Nanobody edits against a helical site on a STAS domain protein

A phenylalanine projected from a helix at the centre of this site, with charged side chains along the same helix and a threonine and histidine nearby. The target was a STAS domain protein from Planctomycetaceae, and the binder a nanobody, numbered sequentially rather than by an antibody scheme. All structures and binding effects here were inferred by computation, not measured.

Target sequence: MPVAPQITNLDQATVVALGPDYKNITEEIVGSASNVLMTAAANEQPNLVLDFADIEFFGSSFIEVLFRVWKRLQQRGGRFALANVSTYCHEVLKTTHLDSIWPVCATVDDAARVLKTPV

Starting nanobody: QVQLQESGGGVVGPGGSLRLACAFSGRTSSINVAAWFRQTPGEERDFVAAIAWKSGGTSYGDFVEGRFTITRDNAKNTVNLQMNFLKPEDTADYYCAALEFGSPGAVYDYWGQGTQVTVSS

Predicted complex (target, then binder):
Amino acid sequence: MPVAPQITNLDQATVVALGPDYKNITEEIVGSASNVLMTAAANEQPNLVLDFADIEFFGSSFIEVLFRVWKRLQQRGGRFALANVSTYCHEVLKTTHLDSIWPVCATVDDAARVLKTPV
Amino acid sequence: QVQLQESGGGVVGPGGSLRLACAFSGRTSSINVAAWFRQTPGEERDFVAAIAWKSGGTSYGDFVEGRFTITRDNAKNTVNLQMNFLKPEDTADYYCAALEFGSPGAVYDYWGQGTQVTVSS
Repeated sequence: MPVAPQITNLDQATVVALGPDYKNITEEIVGSASNVLMTAAANEQPNLVLDFADIEFFGSSFIEVLFRVWKRLQQRGGRFALANVSTYCHEVLKTTHLDSIWPVCATVDDAARVLKTPV
Repeated sequence: QVQLQESGGGVVGPGGSLRLACAFSGRTSSINVAAWFRQTPGEERDFVAAIAWKSGGTSYGDFVEGRFTITRDNAKNTVNLQMNFLKPEDTADYYCAALEFGSPGAVYDYWGQGTQVTVSS
């Protein structure tokens, strides 16, 4: 059975874990990843944590998705944070300096804690 | 496939302004992200700014401190960098770069030739 993406509601943030089917976010699945994230970004809680625990690779099209998600959150007064980012994925984020713009935390709990203050 | 050409560099006094432009030609519809970098001799390239082509989302290097603004002009196929309140430490060669759809994203696919900005007191 495929493992569906998980959206978890914490007090301070919505947490998205895309799951093992999104290990390599290629052109074939970047659209479905975008749909999951944009749905989560519309949640009542405007803060979002993306859990990278299962993500090992993504390309430039996912960078565009991350920018779009962030713009949606900003429009709703929300913030965006990343957790469990691998060394490789961190290098990809650096090409657009996103690893300095958003909190990048070792764990989901740390990322959610950083986003505690509502906006 | 895609060619990038910078313009707008020059010499300006401290506190002055310059507007850099990066013109895209070729298969420009394939561009996903555009960016500016700068480099001084003997140093590694510094990230200046990036813009996501579809969403318009932007990011800036820490040293920018609100002084620069990246924009895109879809009609002209250009990406511009408005630089205000220039300081001597902003003196560098400025390069535009682009990521193509489908690219791995860890390395920019296309680079321009660079345009020199000199801020002299």

At the start, the binder's CDR2 lay against that phenylalanine, Phe67, and reached the target's Glu64, Arg68 and Lys71. CDR1 and CDR3 met the target's Ser60, while the framework touched its Thr96 and His97. Each mutant carried one edit to the reference, meaning the best design so far.

Pro104Phe replaced a CDR3 proline that lightly touched the target's Phe57 to Ser60 stretch, Tyr88 and Val92. The mutant behaved in prediction as a severely compromised binder. It had no reliable pose, perhaps because the loop needed proline's rigidity or lacked room for a phenyl ring.

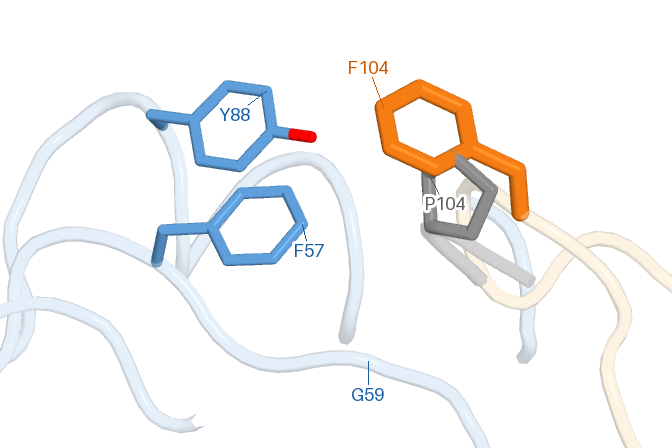
Pro104Phe near the target's Phe57, Gly59 and Tyr88, with the old side chain gray, the new one orange and target residues blue. Here and below, any dashes link polar atoms that lie close in one sampled model; a bond that most other predictions lack is treated as absent in the text.

Ser103Lys changed the adjacent serine, whose backbone hydrogen-bonded to the target's Ser60. Predicted binding suffered greatly, and no dependable placement emerged. Lysine has the same backbone groups, so its length or charge was the likelier obstacle.

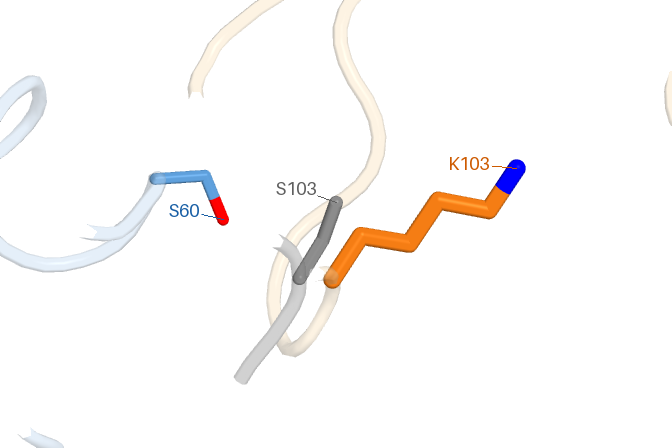
Ser103Lys beside the target's Ser60.

Gly57Phe added a ring in CDR2, where glycine had grazed the target's Phe67. This mutant was predicted to bind more weakly than the reference. The ring packed against the target's Phe67 and Trp70, and some contacts formed elsewhere, but binder Ser55 lost its backbone hydrogen bonds to the target's Glu64 and Lys71 and its packing on Arg68. The aromatic contact seemed to come at the cost of displacing the loop.

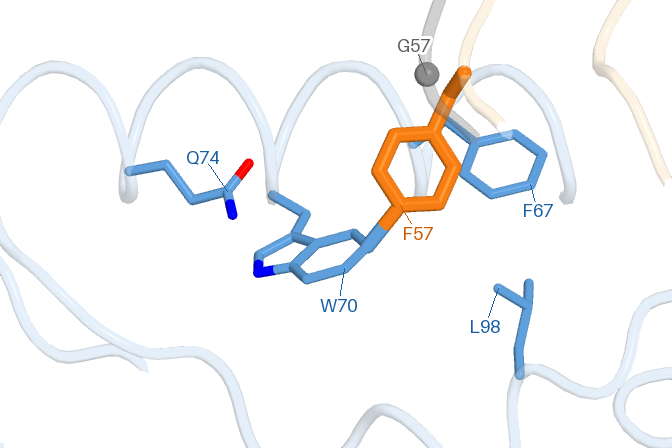
Gly57Phe with the target's Phe67, Trp70, Gln74 and Leu98.

Gly102Pro altered a CDR3 glycine whose backbone hydrogen-bonded to the target's Glu27. The prediction flagged a large loss of affinity. No convincing complex formed. Proline lacks an amide hydrogen and restricts backbone angles, either of which could have disrupted this turn.

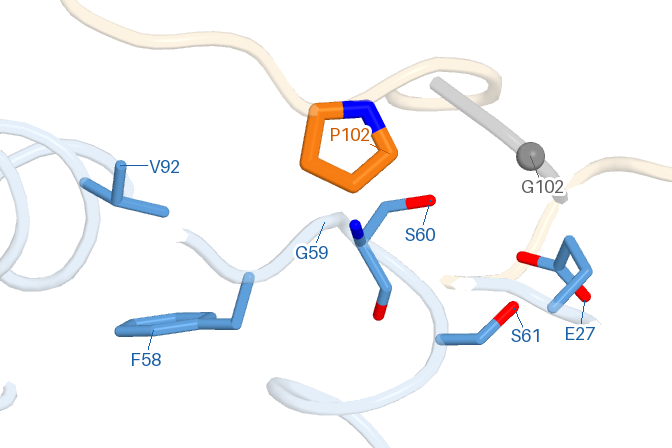
Gly102Pro laid onto the earlier design's pose, near the target's Glu27, Phe58 and Ser60.

Ser59Asn enlarged a CDR2 serine that rested on the target's Phe67 and hydrogen-bonded to the backbone of its Thr96. The mutant was modelled as a poorer binder. Asparagine kept those contacts, added packing on the target's Leu98 and Ile101, and bonded to the His97 backbone. The extra contacts did not explain the loss, though a larger polar group may have been costly among hydrophobic residues.

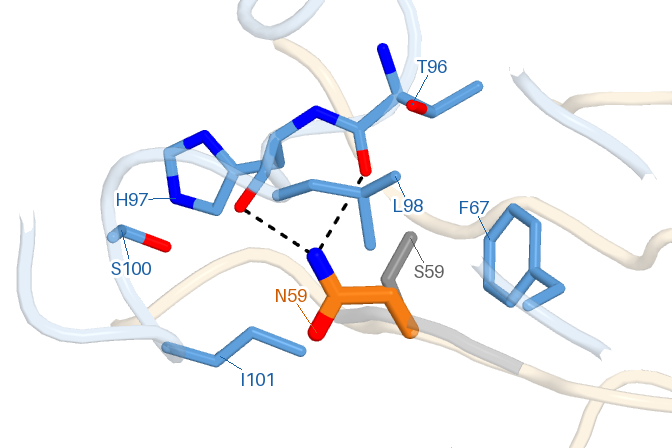
Ser59Asn among the target's Phe67, Thr96, His97, Leu98 and Ile101.

Ser59Gly removed the side chain of that same serine, which lay between the target's Phe67 and Thr96. Predicted binding improved, and this mutant became the reference. Glycine only brushed the target's Phe67, Trp70 and Ile101, but binder Val33 now packed on Phe67, and framework Phe37 and Phe47 reached the target's His97 and Ser100, respectively. Binder Phe47 and Ala50 left the target's Thr96, and binder Asn32 lost a hydrogen bond to its Ser60. Removing the side chain probably let the nanobody settle into a better overall fit.

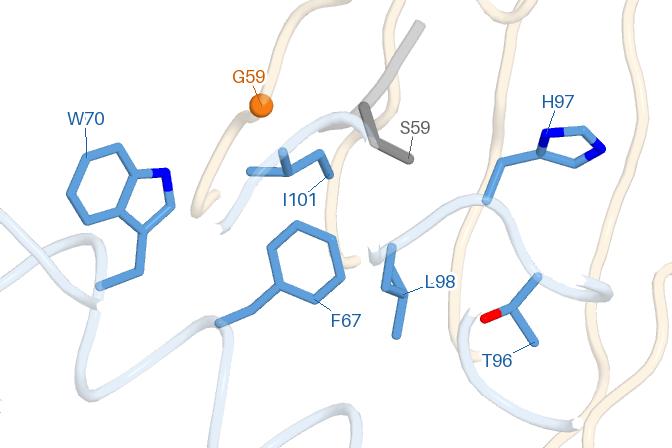
Ser59Gly with the target's Phe67, Trp70, Thr96 and Ile101.

Tyr108Met replaced a CDR3 tyrosine that, in the new reference, packed on the target's Thr96 and hydrogen-bonded to its backbone. This mutant was expected to bind far more weakly. It lacked a credible pose, plausibly because methionine supplied neither a flat ring nor a hydroxyl.

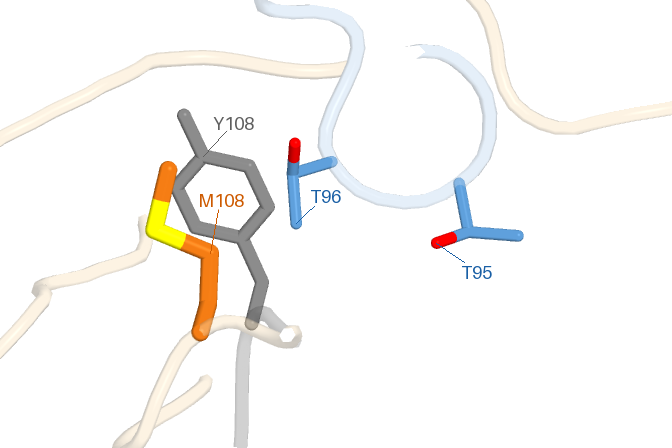
Tyr108Met beside the target's Thr95 and Thr96.

Leu99Tyr changed a CDR3 leucine in slight contact with the target's Ile63. A large drop in predicted affinity was flagged, with no trustworthy binding geometry. Tyrosine may have been too long or too polar for the space.

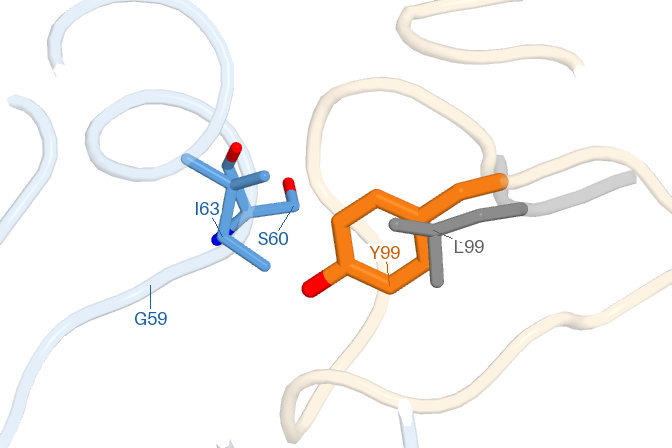
Leu99Tyr near the target's Gly59, Ser60 and Ile63.

Gly57Glu put an acid where the binder's glycine skimmed the target's Phe67 and Lys71. The mutant behaved as a much poorer binder in the model. It found no reliable pose despite the basic target residues nearby. Together with the phenylalanine result, this suggested a need for glycine's small size or flexibility.

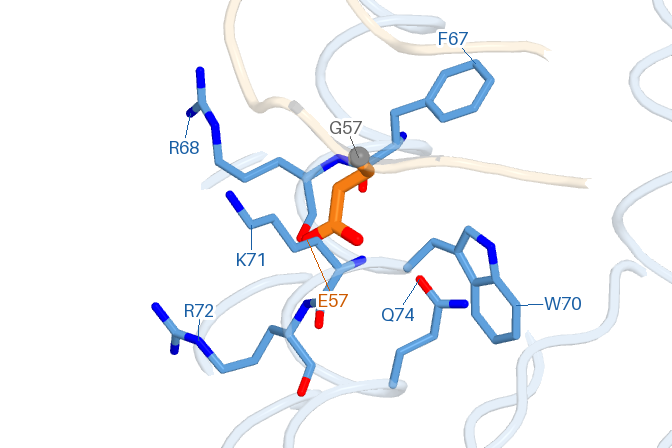
Gly57Glu laid onto the earlier design's pose, near the target's Phe67, Arg68, Trp70 and Lys71.

Tyr108Ser shortened the binder residue that packed on and hydrogen-bonded to the target's Thr96. Computed binding suffered badly, and the complex was left undefined. Serine kept a hydroxyl without the reach or packing surface. With methionine also disfavored, the position appeared to need both ring and hydroxyl, although no mutant tested the ring alone.

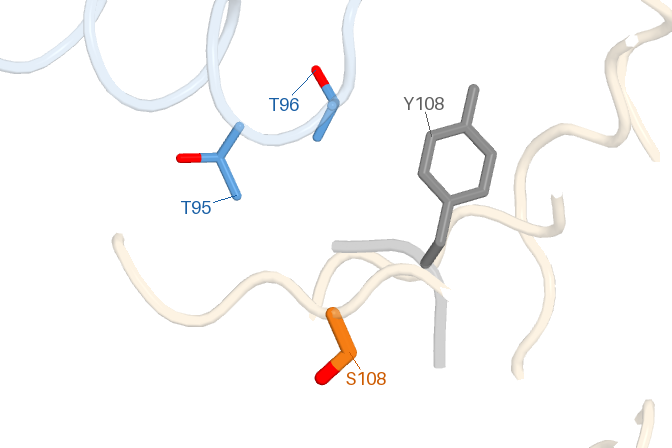
Tyr108Ser beside the target's Thr95 and Thr96.

Ala50Ser added a hydroxyl to a CDR2 alanine at the fringe of the target's Phe67 and Ile101. This mutant was predicted to bind far less strongly than the reference. No dependable pose was found. Burying an unpartnered hydroxyl could have contributed, but such light contacts hardly explained so large an effect.

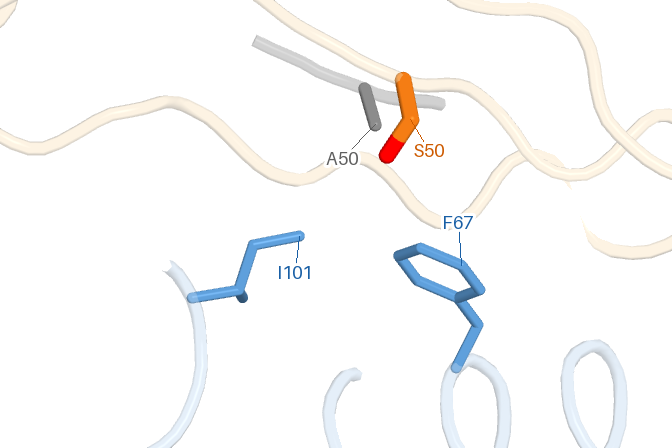
Ala50Ser near the target's Phe67 and Ile101.

Gly57Asn placed a neutral amide at the binder glycine bordering the target's Phe67 and Lys71. The model flagged a steep loss of affinity and gave no clear placement. Asparagine often substitutes for glycine in turns, so lack of room seemed a plausible cause.

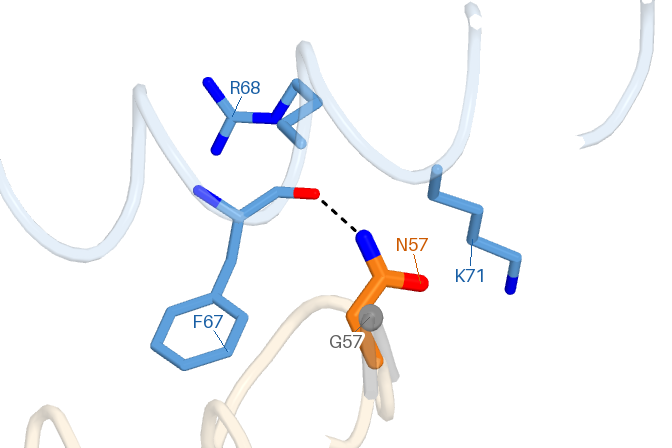
Gly57Asn with the target's Phe67, Arg68 and Lys71.

Val33Tyr enlarged the CDR1 valine that packed on the target's Phe67. The mutant emerged as a severely compromised binder in prediction. Yet tyrosine packed on the target's Ile63, Phe67 and Leu98 and hydrogen-bonded to its Thr96 backbone. Binder Trp53 and Lys54 also gained backbone bonds to the target's Glu64, and binder Leu99 met its Ser60. These gains did not account for the outcome, though the bulky ring may have forced a less favorable seating.

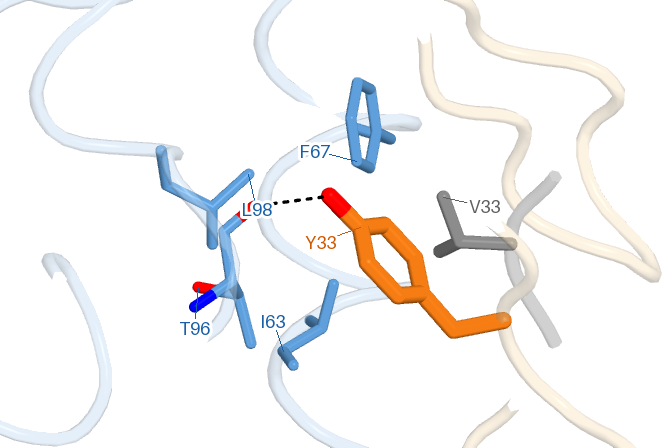
Val33Tyr among the target's Ile63, Phe67, Thr96 and Leu98.

Gly57Pro constrained the CDR2 glycine that lightly met the target's Phe67 and Lys71. Predicted binding fell sharply, with no credible pose. Aromatic, acidic, amide and cyclic replacements had all lost ground, consistent with a tight turn suited to glycine.

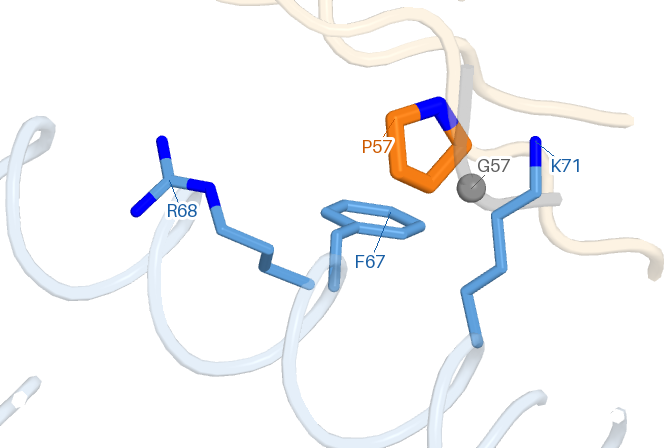
Gly57Pro with the target's Phe67, Arg68 and Lys71.

Gly56Phe changed the preceding binder glycine, which just reached the target's Lys71. This mutant was computed to bind much more weakly. The ring made no more than the same glancing contact. Elsewhere, binder Ala50 gained packing on the target's Phe67, and binder Leu99 and Glu100 engaged its Ser60. The contacts left the loss unexplained, but strain in the turn was possible.

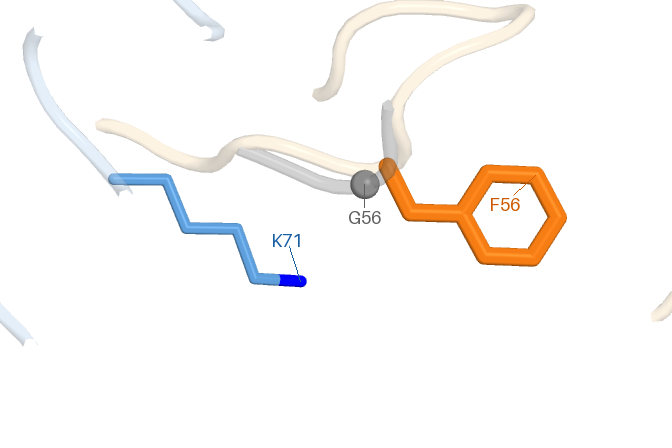
Gly56Phe beside the target's Lys71.

Ser55Asp replaced a CDR2 serine that hydrogen-bonded to the target's Glu64 through side chain and backbone, bonded to Lys71 through its backbone, and packed on Arg68. The flag here was a large predicted loss of affinity. Aspartate formed a salt bridge with Arg68, and binder Leu99 and Glu100 again engaged the target's Ser60, but the bonds to Glu64 and Lys71 disappeared. Swapping a hydrogen-bond donor for a negative charge beside Glu64 probably cost more than the salt bridge returned.

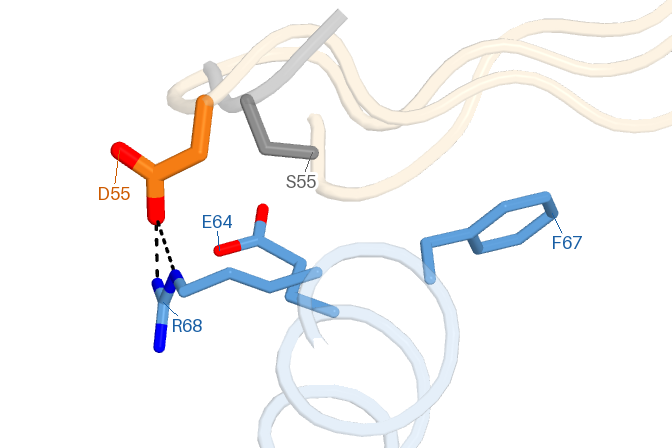
Ser55Asp with the target's Glu64, Phe67 and Arg68.

Gly59Met introduced a long hydrophobic side chain where the binder's glycine brushed the target's Phe67, Trp70 and Ile101. The mutant was modelled as a far poorer binder. It had no reliable pose even though its chemistry matched those neighbors, which pointed to crowding.

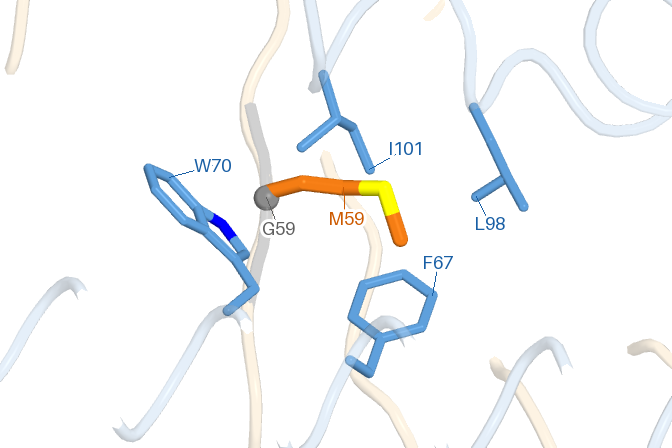
Gly59Met laid onto the earlier design's pose, among the target's Phe67, Trp70, Leu98 and Ile101.

Gly59Glu put a carboxylate at the same binder position, facing the target's Phe67, Trp70 and Ile101. Expected binding suffered heavily, and no convincing complex resulted. Burying a charge probably added to the size problem suggested by asparagine and methionine.

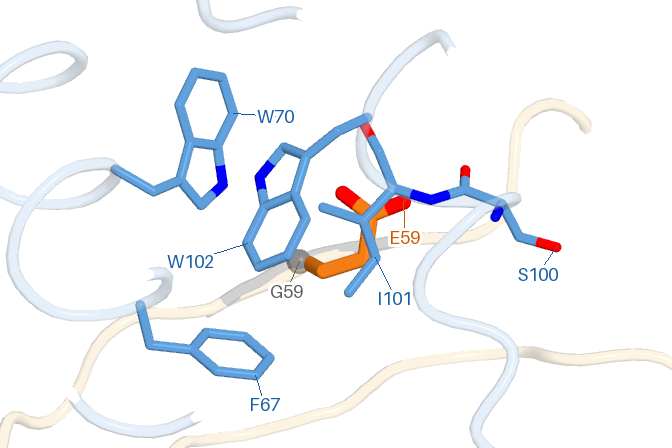
Gly59Glu laid onto the earlier design's pose, near the target's Phe67, Trp70, Ile101 and Trp102.

Glu100Phe replaced a CDR3 glutamate that only grazed the target's Ser60. This mutant was predicted to bind more strongly and became the reference. Phenylalanine likewise only grazed Ser60, so direct contact did not explain the gain. Removing the charge or changing the loop's preferred shape might have helped.

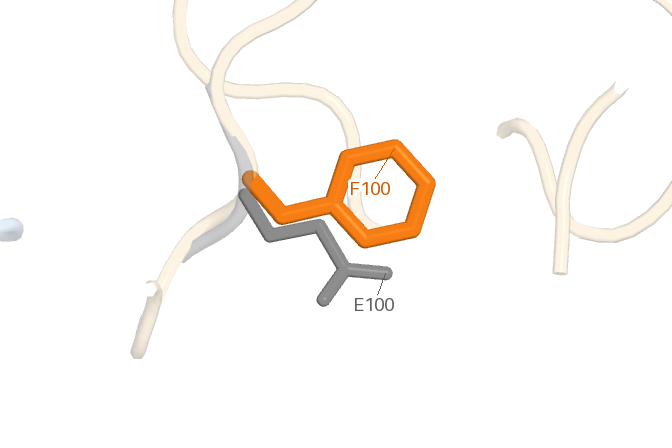
Glu100Phe, with no target residue close enough to be drawn.

The best design overall was Ser59Gly + Glu100Phe. It was predicted to bind far better than the starting nanobody, with a confidently modelled interface.

Final nanobody: QVQLQESGGGVVGPGGSLRLACAFSGRTSSINVAAWFRQTPGEERDFVAAIAWKSGGTGYGDFVEGRFTITRDNAKNTVNLQMNFLKPEDTADYYCAALFFGSPGAVYDYWGQGTQVTVSS

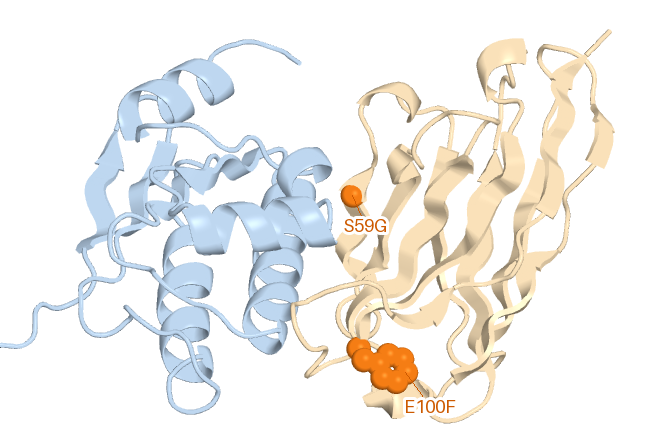
The final complex, with the target pale blue, the binder pale orange and side chains that differ from the start as orange spheres.

The predictions favored a close fit of small residues around the target's Phe67, which binder Val33 and Ala52 covered in the final design. Along that helix, binder Ser55 supplied a small neutral hydrogen-bonding partner for Glu64 while contacting Arg68 and Lys71, the Thr58 backbone bonded to Trp70, and Phe101 packed on Ser61 and Glu64. The target's Ser60 was held by hydrogen bonds from binder Asn32 and the Gly102 backbone. Across the site, the target's Thr95 and Thr96 took packing from binder Val107, Leu99 and Tyr108, with tyrosine favored for its ring and its bond to the Thr96 backbone. Framework Phe37 and Phe47 gave the target's His97 aromatic partners.

On the binder, the predictions favored glycine at 56, 57 and 59, alanine over serine at 50, phenylalanine over glutamate at 100, and keeping Gly102, Ser103 and Pro104, although most of these positions saw only one substitution. They disfavored tyrosine at 33 or 99, acids at 55, 57 or 59, and added bulk facing the target's Phe67, even when it made more contacts.